Antibody Fv designs against bacterial large ribosomal subunit protein bL21

Target, bL21: MFAIIETGGKQIKVEEGQEIFVEKLDVNEGDTFTFDKVLFVGGDSVKVGAPTVEGATVTATVNKQGRGKKITVFTYKRRKNSKRKKGHRQPYTKLTIDKINA

Starting Fv: VH: QVQLQQSGPGLVKPSQTLSLTCGISGDSGNTVYYQWNWLRQSPSRGLEWLGRTYKESSWINDYAVSMKSRITINPDTSRNQFSLQLNSVTPEDTAVYYCARLSVTLDDDGFPIEHVWGRGTLVTVSS VL: QSVLTQPPSASGTPGQRVTISCSGSSSLSGDFSVNWYQQVPGKPPKLLIYYNRARLSGVSDRFSGSKSGTSASLAISGLQSEDEADYYCEAWDSSLKQSVFGGGTKLTVL

This is the structural model for those sequences.
Amino acid sequence: MFAIIETGGKQIKVEEGQEIFVEKLDVNEGDTFTFDKVLFVGGDSVKVGAPTVEGATVTATVNKQGRGKKITVFTYKRRKNSKRKKGHRQPYTKLTIDKINA
Amino acid sequence: QVQLQQSGPGLVKPSQTLSLTCGISGDSGNTVYYQWNWLRQSPSRGLEWLGRTYKESSWINDYAVSMKSRITINPDTSRNQFSLQLNSVTPEDTAVYYCARLSVTLDDDGFPIEHVWGRGTLVTVSS
Amino acid sequence: QSVLTQPPSASGTPGQRVTISCSGSSSLSGDFSVNWYQQVPGKPPKLLIYYNRARLSGVSDRFSGSKSGTSASLAISGLQSEDEADYYCEAWDSSLKQSVFGGGTKLTVL
């Protein structure tokens, strides 16, 4: 089972136990965070949001707040244009996906 | 553009095994989810779902309860195909058989859903 | 066993709104969700509406879906002659892990 969530203006495919890097969230290391913008749940039953799947959430544990890593969430549709940056380190939040609640 | 190509015999004798294959071409590669379905349609039974296969960590098959004792669906990723076997056929299995693929892609503007059908294969079960 | 019931026929005149009902038996699971298909004679079915309300790409906004409990409806507004087709509802039974189709509704445009 997987979900597609929206965070930081990006759509991300997630699975339980997966480590992900997202645009910095206002959270502390060790916190539990809940993604409430679930757009799609895939598995034995497919659920499609209009725009979100009602009642669906993804819970995660905050592992790290950091800077200086390229935060590129690989999606199945690759972005064709690199974004121009001023050469500064990008803030990010690292999380481990705990559970997809669908 | 994704296309499904069905192949298999149009005439099968009673008690034998019906075997069909469905090949895929034109996949654009950004698919984050897909499932492969077999269906059939006849005047007497209408449109019937037979079963599906999809992959998580391994291939998962779901079969219609009425078909479980006779049906097998197998993926063949090396040939970009998947197959249907239906054992012990009777004349009541005469129908147009379809393969269909539900897929989801992930792009910058969303996650478009595609549902593509093969053209259908008429299978007649007769002696 | 799970059953989806549709009226065998429906009709309307060009420009009118038509609805096609789909009623599920109480034995369907609590995750009752409905897909809608259009089938023009001689062609395979085409998915119009997925998961109650989501229109597929290229499907006119004249087509809309709705659901209440174990009952669902497909609405076609601004009826056109090319809408004359068979329409099927489909639901997933999560307890039996199978899909079921309704018997279909033949829509005639008068």

Residues were numbered sequentially along each chain, without an antibody numbering scheme. Binder residues are marked VH or VL, and all others belong to the target. Every structure and effect reported here was computed, and none was measured.

The starting Fv was modelled over the target's N-terminal region and the stretch from Leu39 to Val48. From CDR-H3, VH Val104, VH Leu106 and VH Phe111 covered a hydrophobic strand surface made of Ile4, Leu39 and Phe40. CDR-H1 and CDR-H2 reached Met1, Phe2, Lys13 and the turn around Gly43 and Asp44. VL Tyr50 and VL Tyr51 lay along the loop from Val46 to Val48, and VL Lys97 formed a salt bridge with Asp44. Each design was made from, and compared with, the best so far, called the parent sequence.

Design 1. VH p.Ser57Lys was examined, and predicted binding was enhanced by it. Neither serine nor lysine at this CDR-H2 position touched the target consistently. New contacts appeared elsewhere: VH Leu106 met Lys13, VH Gly110 made a backbone hydrogen bond to Gln11, and VL Trp92 hydrogen-bonded to Ser45. The benefit was probably indirect, perhaps through a small shift in how the Fv sat. The change was carried forward.

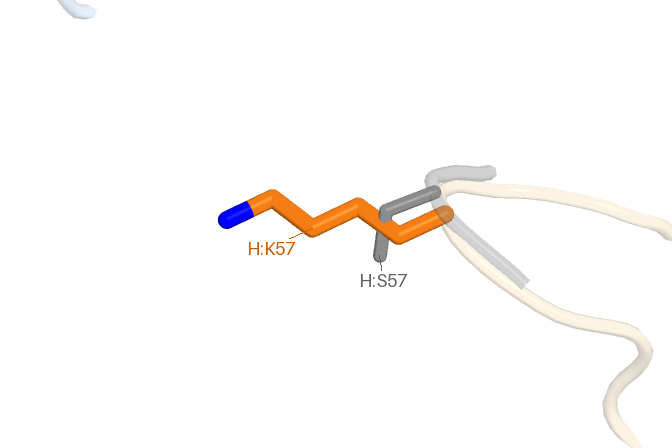
VH p.Ser57Lys, with no target residue near enough to draw; close-ups show the old side chain in gray, the new one in orange and target residues in blue. The close-ups each come from a single predicted structure, whose polar contacts are dashed; only those that persist from model to model count as bonds in the text.

Design 2. Modelling of VH p.Phe111Val / VL p.Tyr51Gln placed it far below the parent sequence, and no reliable complex emerged. VH Phe111 had spanned Ile4, Leu39 and Phe40, while VL Tyr51 in CDR-L2 had rested against Lys47 and Val48. Valine has much less reach than phenylalanine, and glutamine lacks a flat nonpolar face, so either change could have been responsible. Both were dropped.

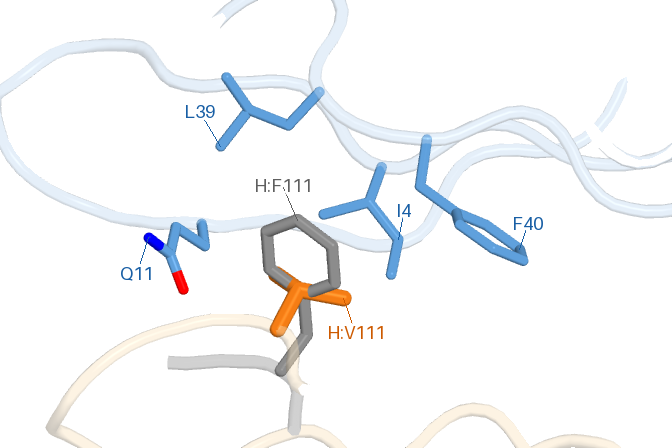
VH p.Phe111Val overlaid on the parent pose, with target Ile4, Gln11, Leu39 and Phe40.

Design 3. VH p.Glu56Phe weakened predicted affinity for the target. The CDR-H2 glutamate had hydrogen-bonded to the backbone of Met1. Phenylalanine gave up that bond and lay against Met1, Phe2, Gly42 and Gly43. In this background, the wider nonpolar contact apparently did not repay the lost polar one. The parent sequence was kept.

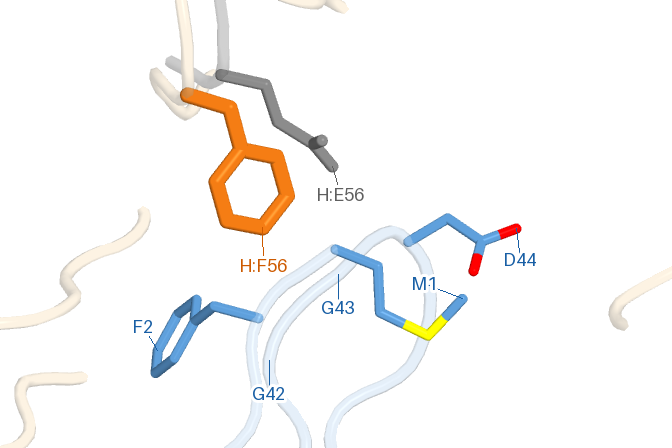
VH p.Glu56Phe with target Met1, Phe2, Gly42, Gly43 and Asp44.

Design 4. With VH p.Asp109Tyr / VH p.Ile113Lys / VL p.Tyr51Asp applied, expected binding was greatly reduced, and the Fv could not be placed with confidence. VH Asp109 had only grazed Gln11, but VH Ile113 had touched Phe40 and Val48, and VL Tyr51 had covered Lys47 and Val48. Two charges had thus been introduced beside nonpolar surface, where shedding water is costly. That was a plausible cause, though the three changes could not be separated. None was retained.

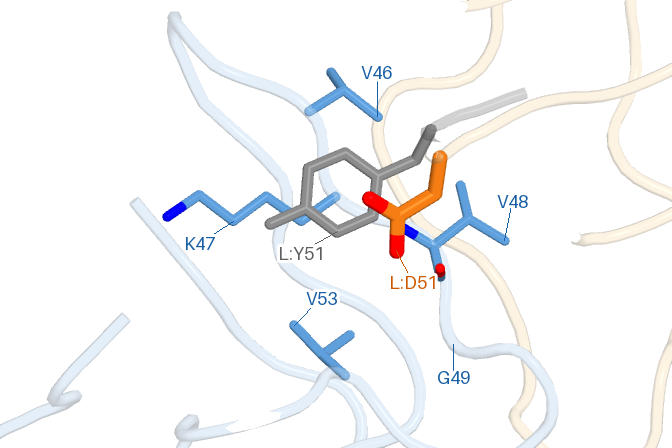
VL p.Tyr51Asp overlaid on the parent pose, with target Val46, Lys47, Val48, Gly49 and Val53.

Design 5. VH p.Val104Trp / VH p.Leu106Gln was examined, and predicted binding was sharply diminished, leaving no dependable pose. In CDR-H3, VH Val104 had sat against Phe40, and VH Leu106 against Ile4, Gln11 and Lys13. Tryptophan may have been too bulky for the valine's space, or glutamine too polar for the surface around Ile4. The pair was discarded.

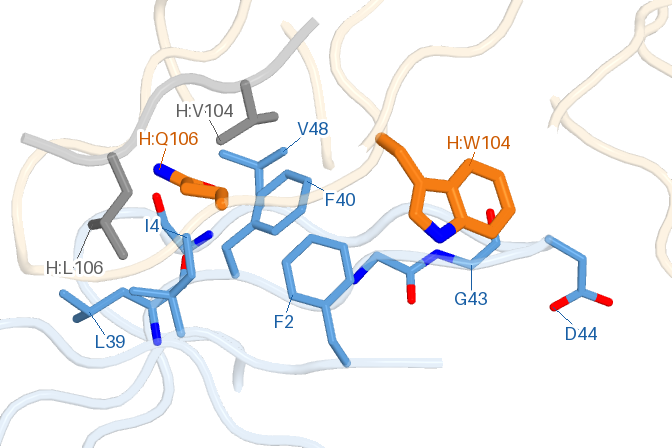
VH p.Val104Trp / VH p.Leu106Gln overlaid on the parent pose, with target residues including Phe2, Ile4, Leu39 and Phe40.

Design 6. Modelling of VH p.Glu56Phe / VL p.Tyr50Ile placed it above the parent sequence. VH Phe56 again gave up the hydrogen bond to Met1, this time touching Met1 and Phe2. At the framework position, VL Ile50 kept the tyrosine's contacts with Val46 and Val48. VH Lys57 gained a salt bridge to Glu15, while hydrogen bonds from VH Val32 to Lys13, VH Gly110 to Gln11 and VL Trp92 to Ser45 were lost.

This design differed from design 3 only by VL Ile50, so that residue made the difference in the presence of VH Phe56. A smaller aliphatic side chain may have fitted the two valines better and let the Fv settle differently. Both changes entered the parent sequence.

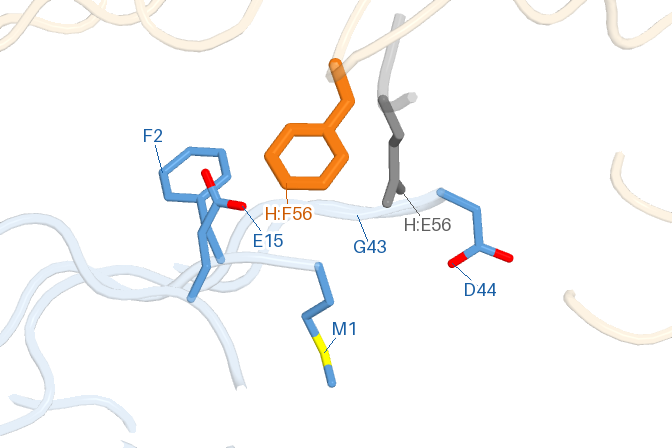
VH p.Glu56Phe with target Met1, Phe2, Glu15, Gly43 and Asp44.

Design 7. VH p.Tyr33Trp / VH p.Tyr34Gln greatly weakened predicted affinity, and no trustworthy binding mode was found. In CDR-H1, VH Tyr33 had contacted Phe2, Gly43 and Val46 and hydrogen-bonded to the Gly43 backbone. Tryptophan lacks the hydroxyl and needs more room. VH Tyr34 had no lasting target contact but may have supported the surrounding loops. Neither change could be blamed alone, and the design was set aside.

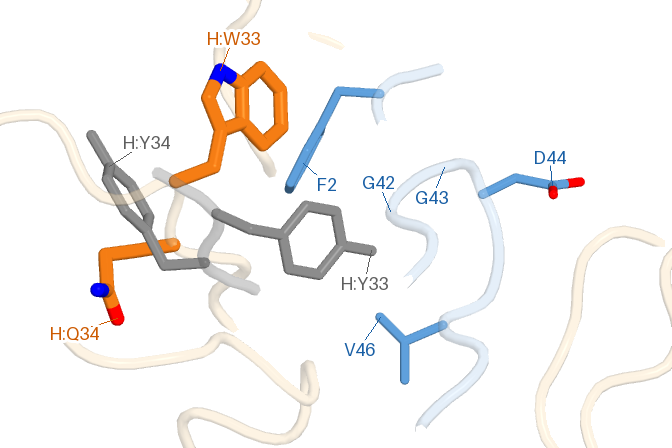
VH p.Tyr33Trp / VH p.Tyr34Gln overlaid on the parent pose, with target Phe2, Gly42, Gly43, Asp44 and Val46.

Design 8. With VH p.Thr31Ile applied, expected binding fell steeply, and the modelled complex became uncertain. VH Thr31 had made no regular contact with the target, so contacts did not explain the result. Isoleucine keeps threonine's branching but is larger and has no hydroxyl, which may have disturbed the shape of CDR-H1. Threonine was kept.

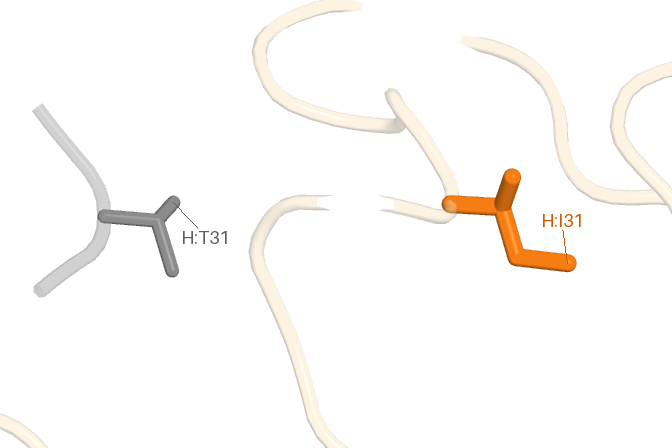
VH p.Thr31Ile overlaid on the parent pose, with no target residue near enough to draw.

Design 9. VL p.Tyr51Asp was examined alone, and predicted binding was strongly diminished by it. Aspartate still touched Lys47 and Val48 and added a hydrogen bond to the Val48 backbone. However, VH Val32 lost Phe2, VH Leu102 lost Val46, and VH Phe111 lost its packing against Gln11. A short, charged side chain was apparently a poor substitute for the ring, even beside a lysine and with an extra hydrogen bond. The change was dropped, and it may also have accounted for much of the loss in design 4.

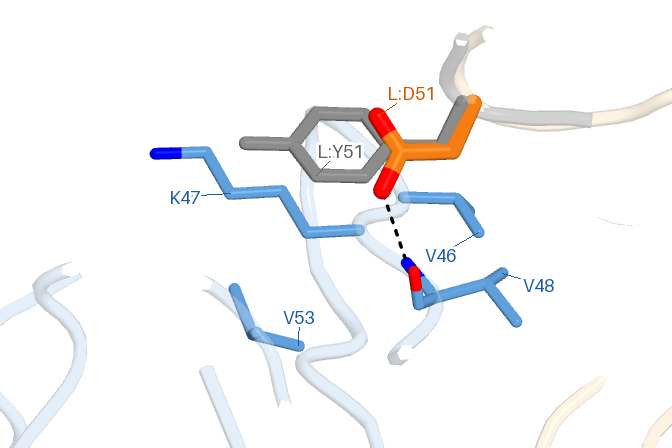
VL p.Tyr51Asp with target Val46, Lys47, Val48 and Val53.

Design 10. Modelling of VH p.Tyr33Trp / VH p.Pro112Ser / VH p.Ile113Leu placed it above the parent sequence. VH Trp33 gave up Gly43 and its hydrogen bond, kept Phe2 and Val46, and reached Phe40. VH Leu113 kept Val48 but no longer touched Phe40, and VH position 112 stayed off the target as either residue. VH Phe56 extended to Gly42 and Gly43, and VH Leu106 gained Gln11. Packing was lost between VH Val32 and Phe2, VH Tyr54 and Asp44, and VH Phe111 and Gln11.

The larger ring may have bridged the hydrophobic residues better, and removing proline may have let CDR-H3 adjust, but no single change could be credited. Because tryptophan was accommodated here, VH p.Tyr34Gln became the likelier problem in design 7, although the backgrounds differed. All three changes were carried forward.

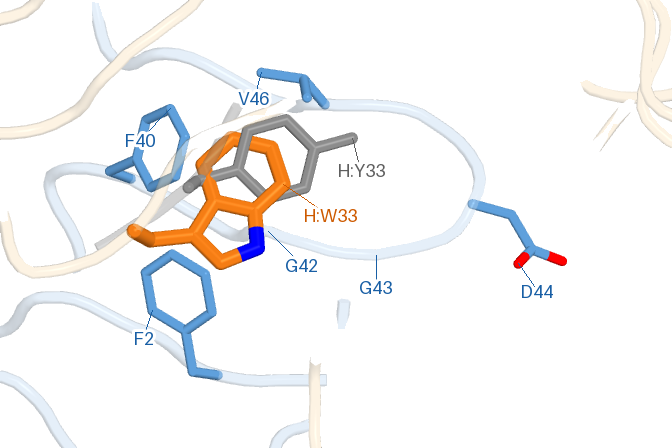
VH p.Tyr33Trp with target Phe2, Phe40, Gly42, Gly43, Asp44 and Val46.

Design 11. VH p.Leu106Phe / VH p.Leu113Gly / VL p.Ala54Arg severely weakened predicted affinity and gave no credible pose. VH Leu106 had lain against Gln11 and Ile12, while VH Leu113 and VL Ala54 had both touched Val48. Glycine removed one of that valine's nonpolar partners, and arginine replaced another with a long, charged side chain. Exposing or crowding Val48 was a possible cause, as was the added bulk at VH position 106. The parent sequence stood.

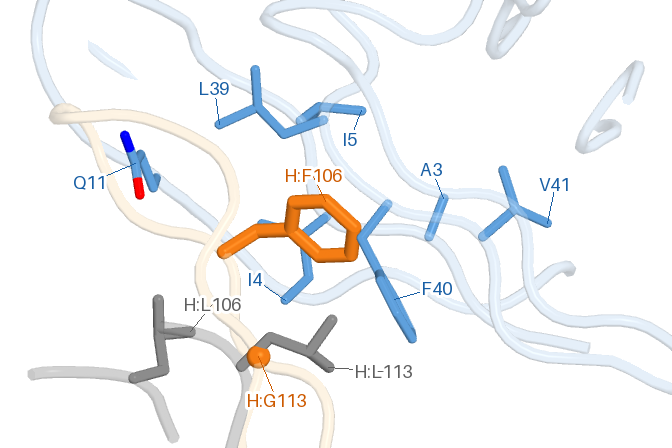
VH p.Leu106Phe / VH p.Leu113Gly overlaid on the parent pose, with target residues including Ile4, Gln11, Leu39 and Phe40.

Design 12. With VH p.Trp33Thr / VH p.Phe56Tyr / VH p.Leu106Ile applied, expected binding was reduced. VH Thr33 reached only Phe2, leaving Phe40 and Val46. VH Tyr56 touched Met1 and hydrogen-bonded to its backbone but lost Phe2, Gly42 and Gly43. VH Ile106 kept Gln11 and exchanged Ile12 for Ile4, and VH Phe111 lost a backbone hydrogen bond to Gln11. Thinner coverage around Phe2 and Phe40 probably outweighed the new bond, though the changes were not separated. None was kept.

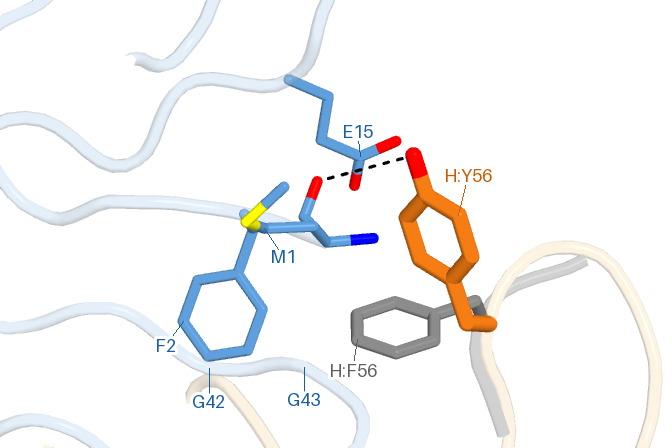
VH p.Phe56Tyr with target Met1, Phe2, Glu15, Gly42 and Gly43.

Design 13. VH p.Thr31Ile / VL p.Lys97Gln was examined, and predicted binding was greatly diminished, with no well-defined complex. Glutamine could not keep the salt bridge between VL Lys97, in CDR-L3, and Asp44. VH Thr31 had again been out of contact, but its replacement had been enough to cause a similar loss in design 8, so this result said little about the salt bridge. Both changes were dropped.

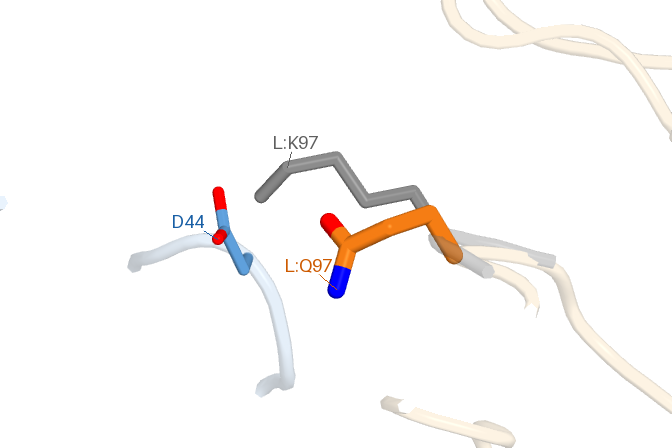
VL p.Lys97Gln overlaid on the parent pose, with target Asp44.

Design 14. Modelling of VL p.Asp31Ser placed it about level with the parent sequence. Neither residue at this CDR-L1 position held a contact with the target, which was consistent with the charge mattering little there. The change was not adopted.

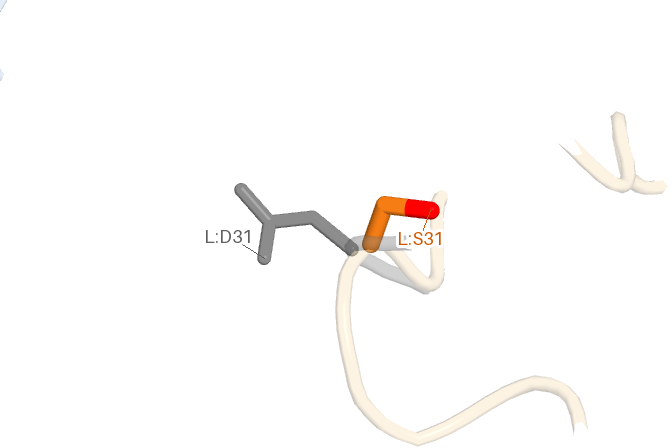
VL p.Asp31Ser, with no target residue near enough to draw.

Design 15. VL p.Lys97Gln alone left predicted affinity about as it was. The salt bridge disappeared, and glutamine only brushed Asp44. The ion pair seemed to contribute little, perhaps because water solvated both charges nearly as well. This also pointed to VH p.Thr31Ile as the source of the loss in design 13. The parent sequence kept its lysine.

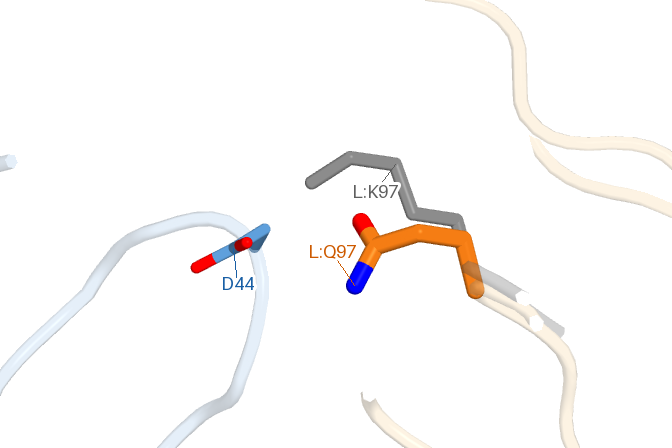
VL p.Lys97Gln with target Asp44.

Design 16. With VH p.Phe111Thr / VH p.Leu113Ala / VL p.Tyr51Phe applied, expected binding was greatly reduced, and no convincing pose remained. VH Phe111 had covered Ile4, Leu39 and Phe40 and made a backbone hydrogen bond to Gln11. VH Leu113 had touched Val48, and VL Tyr51 both Lys47 and Val48. The VL change preserved the ring, so shrinking two hydrophobic CDR-H3 side chains seemed the likelier cause, though a role for the tyrosine hydroxyl was not excluded. The design was discarded.

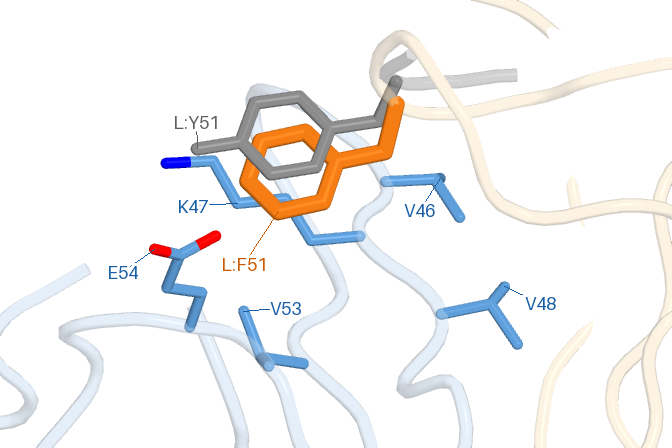
VL p.Tyr51Phe with target Val46, Lys47, Val48, Val53 and Glu54.

Design 10 was the best overall. It had a confidently modelled interface and was predicted to bind far better than the starting Fv. It carried VH p.Tyr33Trp / VH p.Glu56Phe / VH p.Ser57Lys / VH p.Pro112Ser / VH p.Ile113Leu / VL p.Tyr50Ile.

Final Fv: VH: QVQLQQSGPGLVKPSQTLSLTCGISGDSGNTVWYQWNWLRQSPSRGLEWLGRTYKFKSWINDYAVSMKSRITINPDTSRNQFSLQLNSVTPEDTAVYYCARLSVTLDDDGFSLEHVWGRGTLVTVSS VL: QSVLTQPPSASGTPGQRVTISCSGSSSLSGDFSVNWYQQVPGKPPKLLIIYNRARLSGVSDRFSGSKSGTSASLAISGLQSEDEADYYCEAWDSSLKQSVFGGGTKLTVL

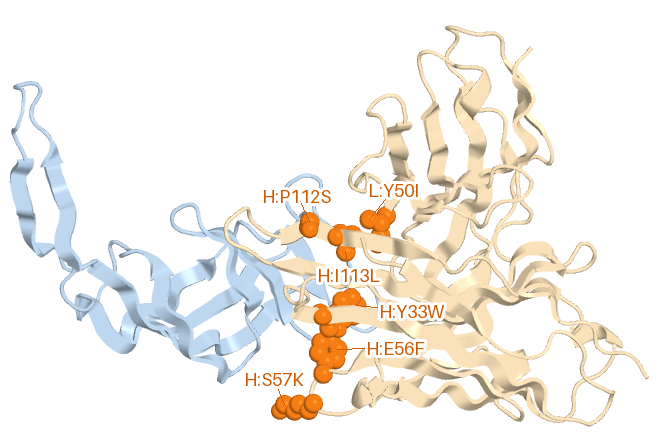
The whole final complex, with the target in pale blue, the binder in pale orange and side chains that differ from the start as orange spheres.

The predictions favored broad nonpolar coverage of two neighboring parts of bL21. On the strands, that meant large rings: VH Phe111 across Ile4, Leu39 and Phe40, and VH Trp33 joining Phe2 and Phe40 to Val46, with aliphatic VH Val104 and VH Leu106 alongside. Most of these positions were changed only in combination, so their individual weights remained uncertain. VH Phe56 covered Met1, Phe2 and the glycine turn, but was favored only in company with VL Ile50. In the loop, Val48 was best enclosed by VH Leu113, VL Ile50, VL Ala54 and the ring of VL Tyr51.

Polar contacts in the best model included VH Arg52 with the Asp44 backbone and VL Arg53 with Glu54, neither of them tested. VH Lys57 was favored over serine despite having no steady contact, whereas the VL Lys97 salt bridge appeared dispensable. The predictions argued against placing charges beside Val48, shrinking the hydrophobic CDR-H3 side chains, or trading a ring's coverage for a single hydrogen bond. They also favored keeping VH Thr31, and less certainly VH Tyr34, although neither held a contact with the target.